The target is large ribosomal subunit protein uL11z: MPPKLDPSQIVDVYVRVTGGEVGAASSLAPKIGPLGLAPKKIGEDIAKETAKEWKGLRVTVKLTVQNRQAKVTVVPSAAALVIKALKEPERDRKKVKNIKHNGNISFDDVTEIARIMRPRSIAKELSGTVREILGTCVSVGCTVDGKDPKDIQQEIQDGEVEIPEN

The starting design is a 68-residue minibinder: GAREKARRTVEVIEEVLRSGSYRGKLLSTPFMIRSSERVLRKVPDDADLQRRARENIAELERELRRLQ

Here is the predicted structure of the unmutated complex.
Amino acid sequence: MPPKLDPSQIVDVYVRVTGGEVGAASSLAPKIGPLGLAPKKIGEDIAKETAKEWKGLRVTVKLTVQNRQAKVTVVPSAAALVIKALKEPERDRKKVKNIKHNGNISFDDVTEIARIMRPRSIAKELSGTVREILGTCVSVGCTVDGKDPKDIQQEIQDGEVEIPEN
Amino acid sequence: GAREKARRTVEVIEEVLRSGSYRGKLLSTPFMIRSSERVLRKVPDDADLQRRARENIAELERELRRLQ
């Protein structure tokens, strides 16, 4: 049930955006209009918060709403973190839709991304979260230290690759 | 197939070594050594990949000693 217009209550709203872009008000209005927020202003705040590190990447933003104000916090997706680690220039997305990234990242990068994602992972151990990040690498289309990420997932499950506890 | 995967592994590791991006990588360095050793086992009759994988291993082992 949505909040009943008690502005002192804290409400978290999650939206997906492209970093640095001012999103269409029509996509924000249904989610935040009932909370008393101006979609245009919030769209501009989101663009500002995502412009420096996340330009052009699809990320989730958490809006912490209280007293008809919102604090904007970036919640990066696993895919956004992998693409950022690949350090590929952003291309014209209209011409290059859904292109797999031909690149390579290090196993250290994968593990660090897994640590970042750990609080949002259902896995009980870091190794499980690492396997989730490797799944993201499959979708992105990159290699990890020159190896197919699916093969690394299997090696971790078989106990052939040691993963730090933290 | 298996030969093409092995060639790609060797080539990517060669680029990593050339760029220097492997320096200080505690997990990647031993992982790349094991991957290169697997190339030696999977394509035993490819003299070019055998030589290149061994060269990769030699450099990575030097870095592993430096990290320890």
């Amino acid at each position: 049930m949505p909040p009943k217009l008690d502005p002192s209550q804290i409400v978290d709203v999650y939206v997906r955006v492209t970093g640095g872009e001012v999103g269409a008000a029509s996509s924000l209005a249904p989610k935040i209009g009932p909370l008393g927020l101006a979609p245009k202003k919030i769209g501009e705040d989101i663009a500002k918060e995502t412009a420096k590190e996340w330009k052009g990447l699809r990320v989730t933003v958490k809006l912490t709403v209280q007293n008809r104000q919102a604090k904007v916090t970036v919640v990066p997706s696993a895919a956004a973190l992998v693409i950022k680690a690949l350090k590929e220039p952003e291309r014209d997305r209209k011409k290059v839709k859904n292109i797999k990234h031909n690149g390579n990242i290090s196993f250290d990068d994968v593990t660090e991304i897994a640590r970042i994602m750990r609080p949002r992972s259902i896995a009980k151990e870091l190794s499980g979260t690492v396997r989730e990040i490797l799944g993201t690498c499959v979708s992105v289309g990159c290699t990890v230290d020159g190896k197919d990420p699916k093969d690394i997932q299997q090696e971790i499950q078989d106990g052939e690759v040691e993963i730090p506890e933290n | 197939g298996a030969r093409e995967k092995a060639r790609r592994t060797v080539e990517v590791i060669e680029e990593v070594l050339r760029s220097g991006s492997y320096r200080g990588k505690l997990l990647s360095t031993p992982f790349m050594i094991r991957s290169s050793e697997r190339v030696l086992r999977k394509v035993p009759d490819d003299a070019d990949l055998q030589r290149r994988a061994r060269e990769n291993i030699a450099e990575l082992e030097r870095e592993l000693r430096r990290l320890q």

The site is rich in acidic residues, including Asp108, Asp145, Asp151 and Glu155, with nonpolar surface supplied by Phe107, Ile152, Val161 and Pro164. The binder meets it with two helices and the loop between them. Residues named here with numbers up to 68 are the binder's, and all higher numbers are the target's.

Every structure and binding effect described is a computed prediction, with nothing measured. Each mutant is made from and compared with the parent, the best design so far.

What happens on changing valine 16 to methionine, serine 28 to glutamate and phenylalanine 31 to tyrosine? Val16, in the first helix, grazes Asn104. In the second, Ser28 hydrogen-bonds to Asp108, Asp145 and the Phe107 backbone, while Phe31 lies against Phe107, Asp145, Lys147, Ile152 and Val161.

Prediction: The mutant ranks far lower, with no reliable binding pose. A glutamate between two target aspartates probably brings repulsion, though the three effects cannot be separated.

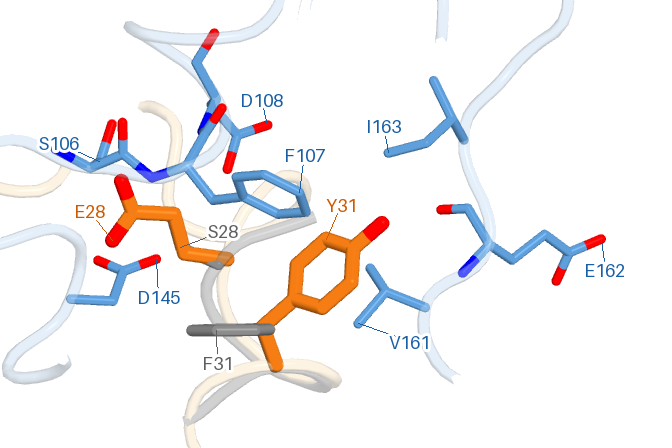
Tyr31 and Glu28 (orange) replace Phe31 and Ser28 (gray) on the parent's pose, near target Phe107, Asp108 and Asp145 (blue). Dashes in these pictures mark polar contacts in a single prediction; some don't hold up in repeat predictions, and the text doesn't count them.

How do leucine 27 to tyrosine and phenylalanine 31 to isoleucine fare? Leu27 begins the second helix, touching Asp108, Thr111 and Pro164 and hydrogen-bonding to Asp108 through its backbone. Phe31 covers the patch around Ile152.

Prediction: This pair ranks lower, and its placement is uncertain. Tyrosine may be too bulky for leucine's spot, and isoleucine may cover less surface than a ring.

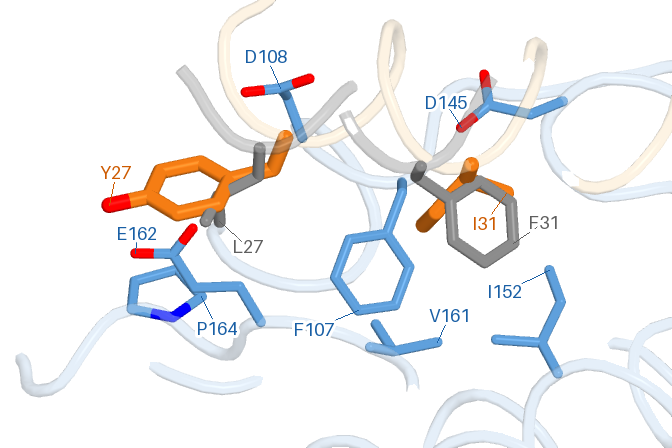
Ile31 and Tyr27 replace Phe31 and Leu27 near target Phe107, Ile152 and Pro164.

What about lysine 5 to arginine with leucine 27 to alanine? Lys5, in the first helix, forms a salt bridge with Asp151, and Leu27 rests on Thr111 and Pro164.

Prediction: The design ranks far lower and finds no clear position. Arginine keeps the charge, so the loss of leucine's nonpolar bulk is the likelier cause.

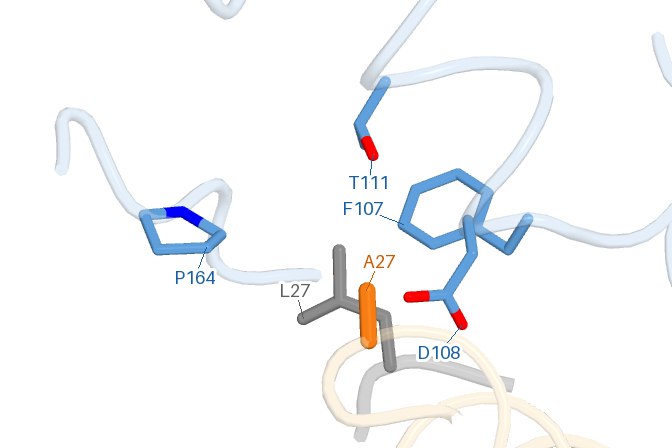
Ala27 replaces Leu27 beside target Thr111 and Pro164.

Where do lysine 25 to glycine and phenylalanine 31 to leucine leave the design? Lys25, in the loop, leans on Ser106 and Asp108, while Phe31 contacts Phe107, Ile152 and Val161.

Prediction: It ranks lower, without a dependable pose. Glycine may loosen the loop, and leucine lacks the ring's broad, flat face.

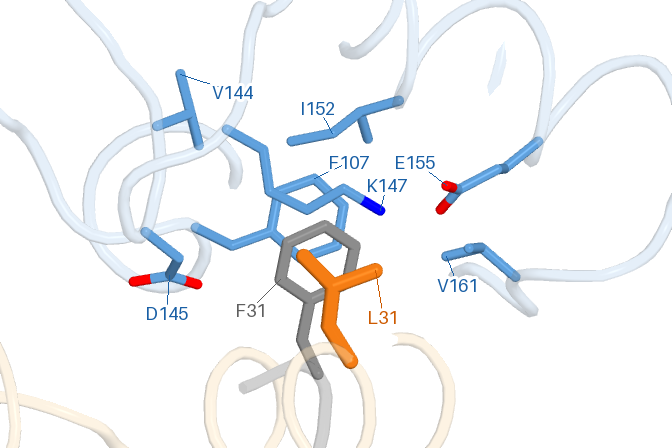
Leu31 replaces Phe31 among target Phe107, Ile152 and Val161.

What follows from leucine 27 to asparagine and arginine 38 to leucine? Leu27 touches Thr111 and Pro164. Arg38, in the second helix, forms salt bridges with Glu155 and Glu160 but sits near the positive Lys147.

Prediction: A lower rank follows, with the interface unresolved. Polar asparagine may suit Pro164 poorly, although the arginine's salt bridges are removed too.

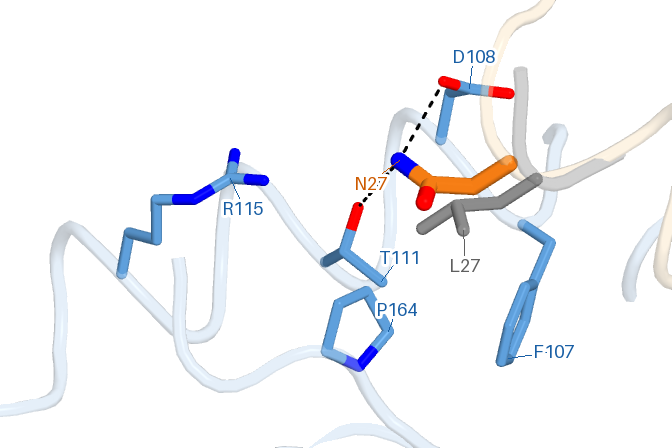
Asn27 replaces Leu27 near target Thr111, Arg115 and Pro164.

How does the first helix respond to lysine 5 to arginine and valine 12 to serine? Lys5 pairs with Asp151, and Val12 sits against Asn104 and Gly146.

Prediction: The mutant ranks lower and cannot be placed with confidence. Small, polar serine may cover the target's loops less well, but arginine could also contribute.

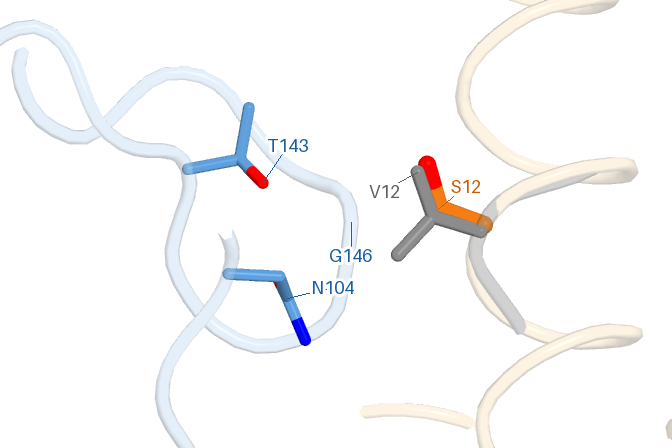
Ser12 replaces Val12 on the parent's pose, near target Asn104 and Gly146.

What comes of serine 28 to arginine with phenylalanine 31 to tyrosine? Ser28 links Asp108 and Asp145, and Phe31 lies on the neighboring nonpolar patch.

Prediction: The result ranks far lower, with no trustworthy pose. Arginine complements the aspartates in charge, but is probably too large for serine's space.

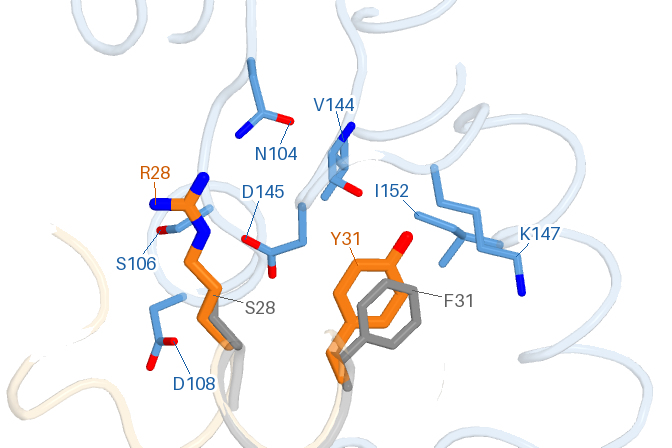
Tyr31 and Arg28 replace Phe31 and Ser28 on the parent's pose, near target Asp108, Asp145 and Ile152.

What is the effect of valine 12 to glutamine and lysine 25 to tyrosine? Val12 meets Asn104 and Gly146, and Lys25 meets Ser106 and Asp108.

Prediction: Together they rank far lower, leaving the contacts uncertain. Losing a compact nonpolar group, a positive charge beside acidic residues, or both could explain it.

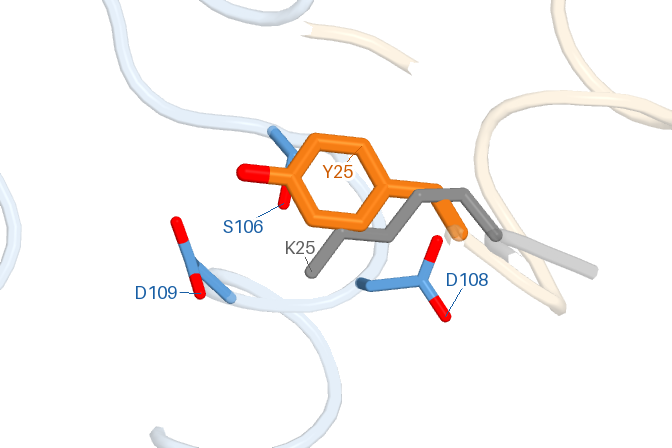
Tyr25 replaces Lys25 near target Ser106, Asp108 and Asp109.

How do glycine 1 to serine and leucine 26 to proline compare with the parent? Gly1 has no lasting target contact, while Leu26, in the loop, makes a backbone hydrogen bond to Asp108.

Prediction: This mutant ranks higher and becomes the parent. Ser1 also lacks a steady contact, and Pro26 gives up the hydrogen bond, only brushing Asp108. The contacts do not explain the gain, though proline might stiffen the loop usefully.

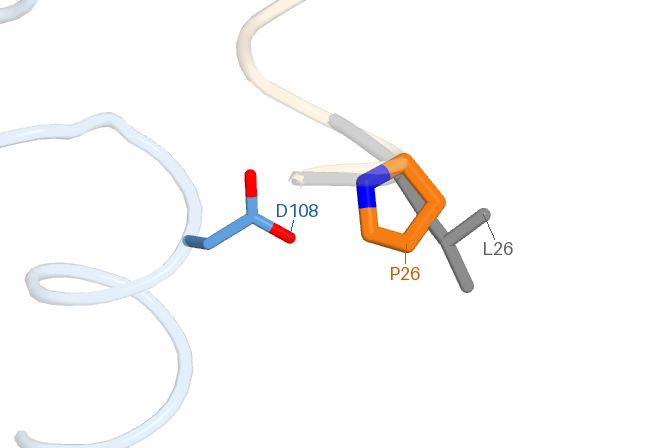
Pro26 replaces Leu26 beside target Asp108, with the old binder laid onto the new pose.

What happens with valine 12 to asparagine, valine 16 to serine and leucine 27 to lysine? Val12 touches Asn104 and Gly146, Val16 grazes Asn104, and Leu27 contacts Asp108, Thr111 and Pro164.

Prediction: The trio ranks far lower. Asn12 hydrogen-bonds to the Gly146 backbone, but neither it nor Ser16 holds Asn104. Lys27 keeps Asp108, loses Thr111 and Pro164, and approaches the positive Arg115. Lost packing and repulsion plausibly outweigh the added bond.

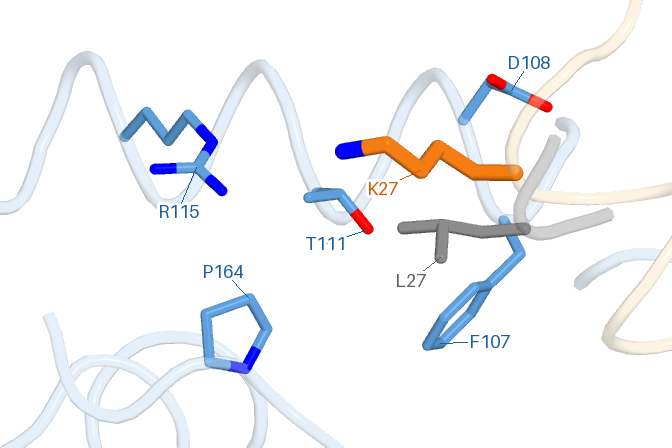
Lys27 replaces Leu27 near target Thr111, Arg115 and Pro164.

What about threonine 9 to glutamine and serine 28 to leucine? Thr9, in the first helix, hydrogen-bonds to the Gly146 backbone, and Ser28 bonds to Phe107, Asp108 and Asp145.

Prediction: The design ranks far lower, and no convincing pose emerges. Leucine's side chain cannot make serine's hydrogen bonds, and glutamine may overreach Gly146.

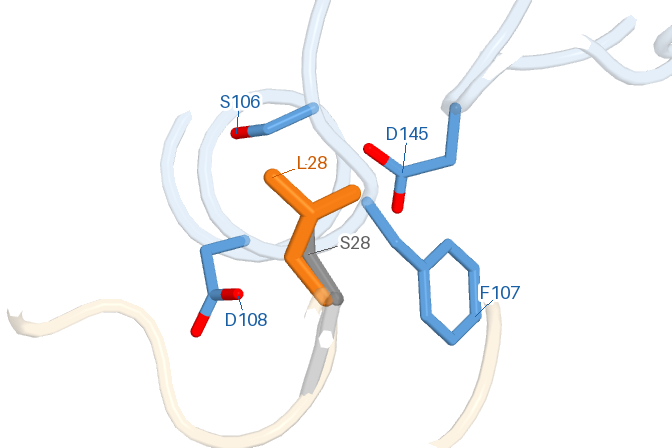
Leu28 replaces Ser28 on the parent's pose, near target Asp108 and Asp145.

Where do proline 26 to leucine and arginine 38 to leucine lead? Pro26 brushes Asp108, and in this parent Arg38 pairs with Glu155 while lying close to Lys147.

Prediction: They lead to a higher rank, and both carry forward. Leu26 regains its backbone bond to Asp108, and Leu38 lightly touches Lys147 and Glu155. Binder Arg8 now contacts Thr143, and Ser35 contacts Lys147. Relief of repulsion may help, as may the restored bond. Leu38 also appears in the lower-ranking Asn27 mutant, which casts suspicion on that asparagine.

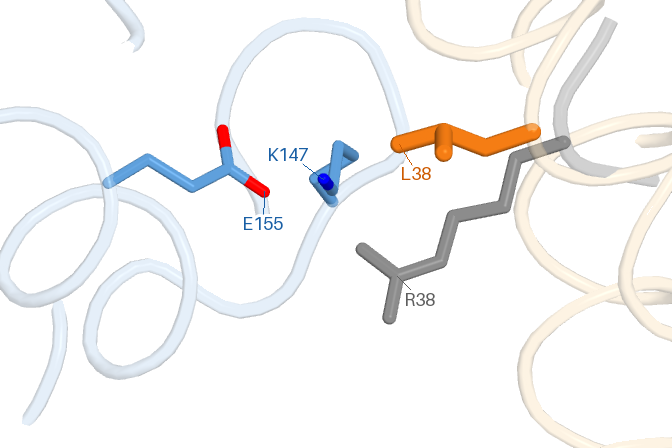
Leu38 replaces Arg38 near target Lys147 and Glu155.

How do serine 1 to aspartate and lysine 25 to arginine fare? Ser1 has no regular partner on the target, and Lys25 rests against Asp108.

Prediction: This combination ranks far lower. Asp1 makes no steady contact, Arg25 keeps Asp108 and adds a hydrogen bond to Ser106, and binder Arg8 leaves Thr143. These small shifts do not account for so large a drop.

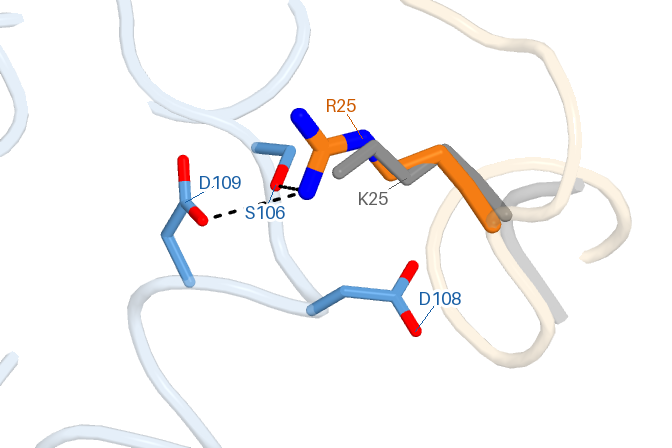
Arg25 replaces Lys25 near target Ser106, Asp108 and Asp109.

What results from arginine 8 to threonine, leucine 26 to proline and phenylalanine 31 to tyrosine? Arg8, in the first helix, touches Thr143, Leu26 bonds to Asp108, and Phe31 covers the patch around Ile152.

Prediction: The mutant ranks higher, so all three mutations stay. Thr8 skims Gly146, Pro26 skims Asp108, and binder Lys25 gains a salt bridge with Asp109. Tyr31 preserves the ring's packing and adds a hydrogen bond to Glu155, a plausible benefit, though never tested alone. This suggests that the earlier Tyr31 mutants suffer mainly from their other mutations, particularly at Ser28.

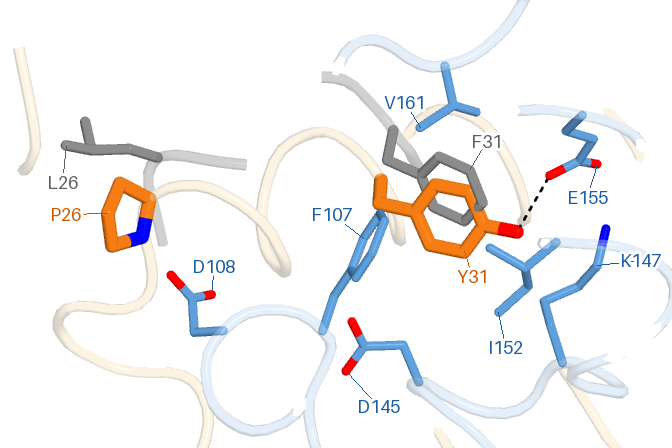
Tyr31 and Pro26 replace Phe31 and Leu26 near target Asp108, Ile152 and Glu155.

What do valine 12 to glutamate, glutamate 15 to lysine and tyrosine 31 to histidine do? Val12 contacts Asn104 and Gly146, Glu15 on the same helix grazes Asp92, and Tyr31 spans the nonpolar patch to Glu155.

Prediction: With these, the design ranks lower. Glu12 retains only Gly146, and Lys15 has no stable partner. His31 hydrogen-bonds to Asp145 and Glu155 but loses Phe107, Lys147 and Val161, hinting that polar bonds cannot replace the larger ring's packing.

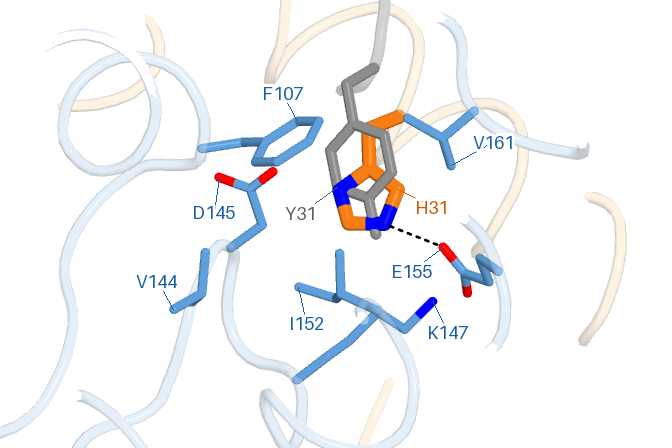
His31 replaces Tyr31 among target Phe107, Asp145, Ile152 and Glu155.

What is the effect of serine 28 to aspartate with tyrosine 31 to asparagine? Ser28 bonds to Asp108 and Asp145, while Tyr31 reaches Phe107, Val161 and Glu155.

Prediction: The pair ranks far lower, with no well-defined pose. Aspartate probably repels its acidic neighbors, and asparagine offers no aromatic surface.

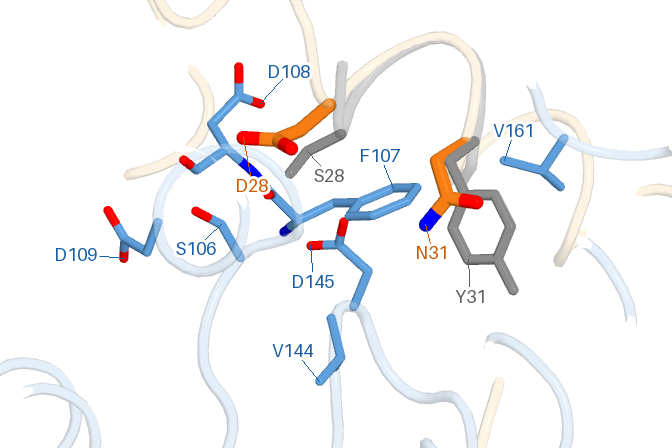
Asn31 and Asp28 replace Tyr31 and Ser28 on the parent's pose, near target Phe107, Asp108 and Asp145.

What comes of threonine 8 to arginine, proline 26 to arginine and leucine 27 to asparagine? Thr8 and Pro26 just reach Gly146 and Asp108 respectively, while Leu27 sits against Thr111 and Pro164.

Prediction: The mutant ranks far lower, and its position is doubtful. Arg8 is present in earlier parents, so lost leucine packing, perhaps with a looser loop, is the likelier explanation.

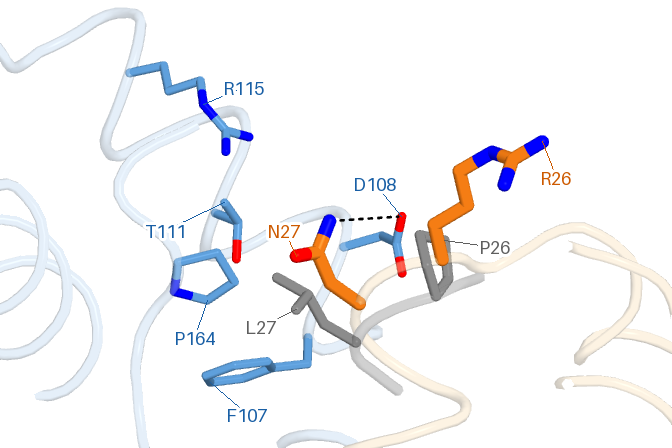
Asn27 and Arg26 replace Leu27 and Pro26 near target Asp108, Thr111 and Pro164.

The best design overall ranks far higher than the start: SAREKARTTVEVIEEVLRSGSYRGKPLSTPYMIRSSELVLRKVPDDADLQRRARENIAELERELRRLQ

It carries glycine 1 to serine, arginine 8 to threonine, leucine 26 to proline, phenylalanine 31 to tyrosine and arginine 38 to leucine. In its confidently predicted interface, binder Arg34 forms the salt bridges with Glu155 and Glu160, though it too lies near Lys147.

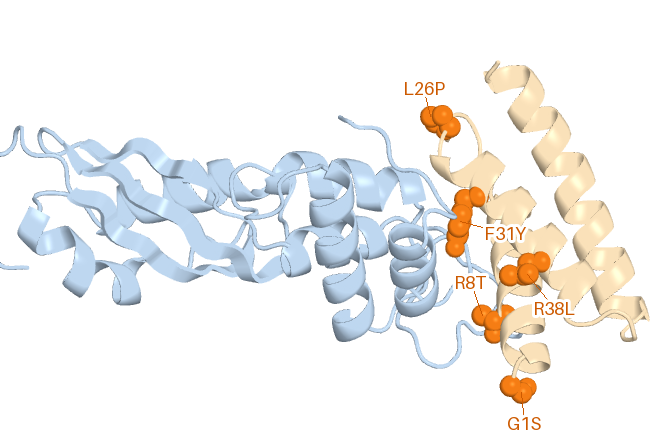
The final complex shows the target in pale blue and the binder in pale orange, with side chains that differ from the start as orange spheres.

Against this target, the predictions favor an interface built around binder positions 27, 28 and 31: nonpolar leucine against Thr111 and Pro164, a small serine hydroxyl between Asp108 and Asp145, and a large aromatic ring over Phe107, Ile152 and Val161, with tyrosine also reaching Glu155. In support, they favor a compact nonpolar Val12, a hydrogen-bonding Thr9, and lysines at 5 and 25 facing target aspartates. Position 26 accepts proline or leucine, and position 38 needs no charge. Although the mutations always come in groups, the predictions consistently disfavor mutants with bulk or charge at 28, a smaller side chain at 31, polar residues at 12, or replacements for Lys25 or Leu27.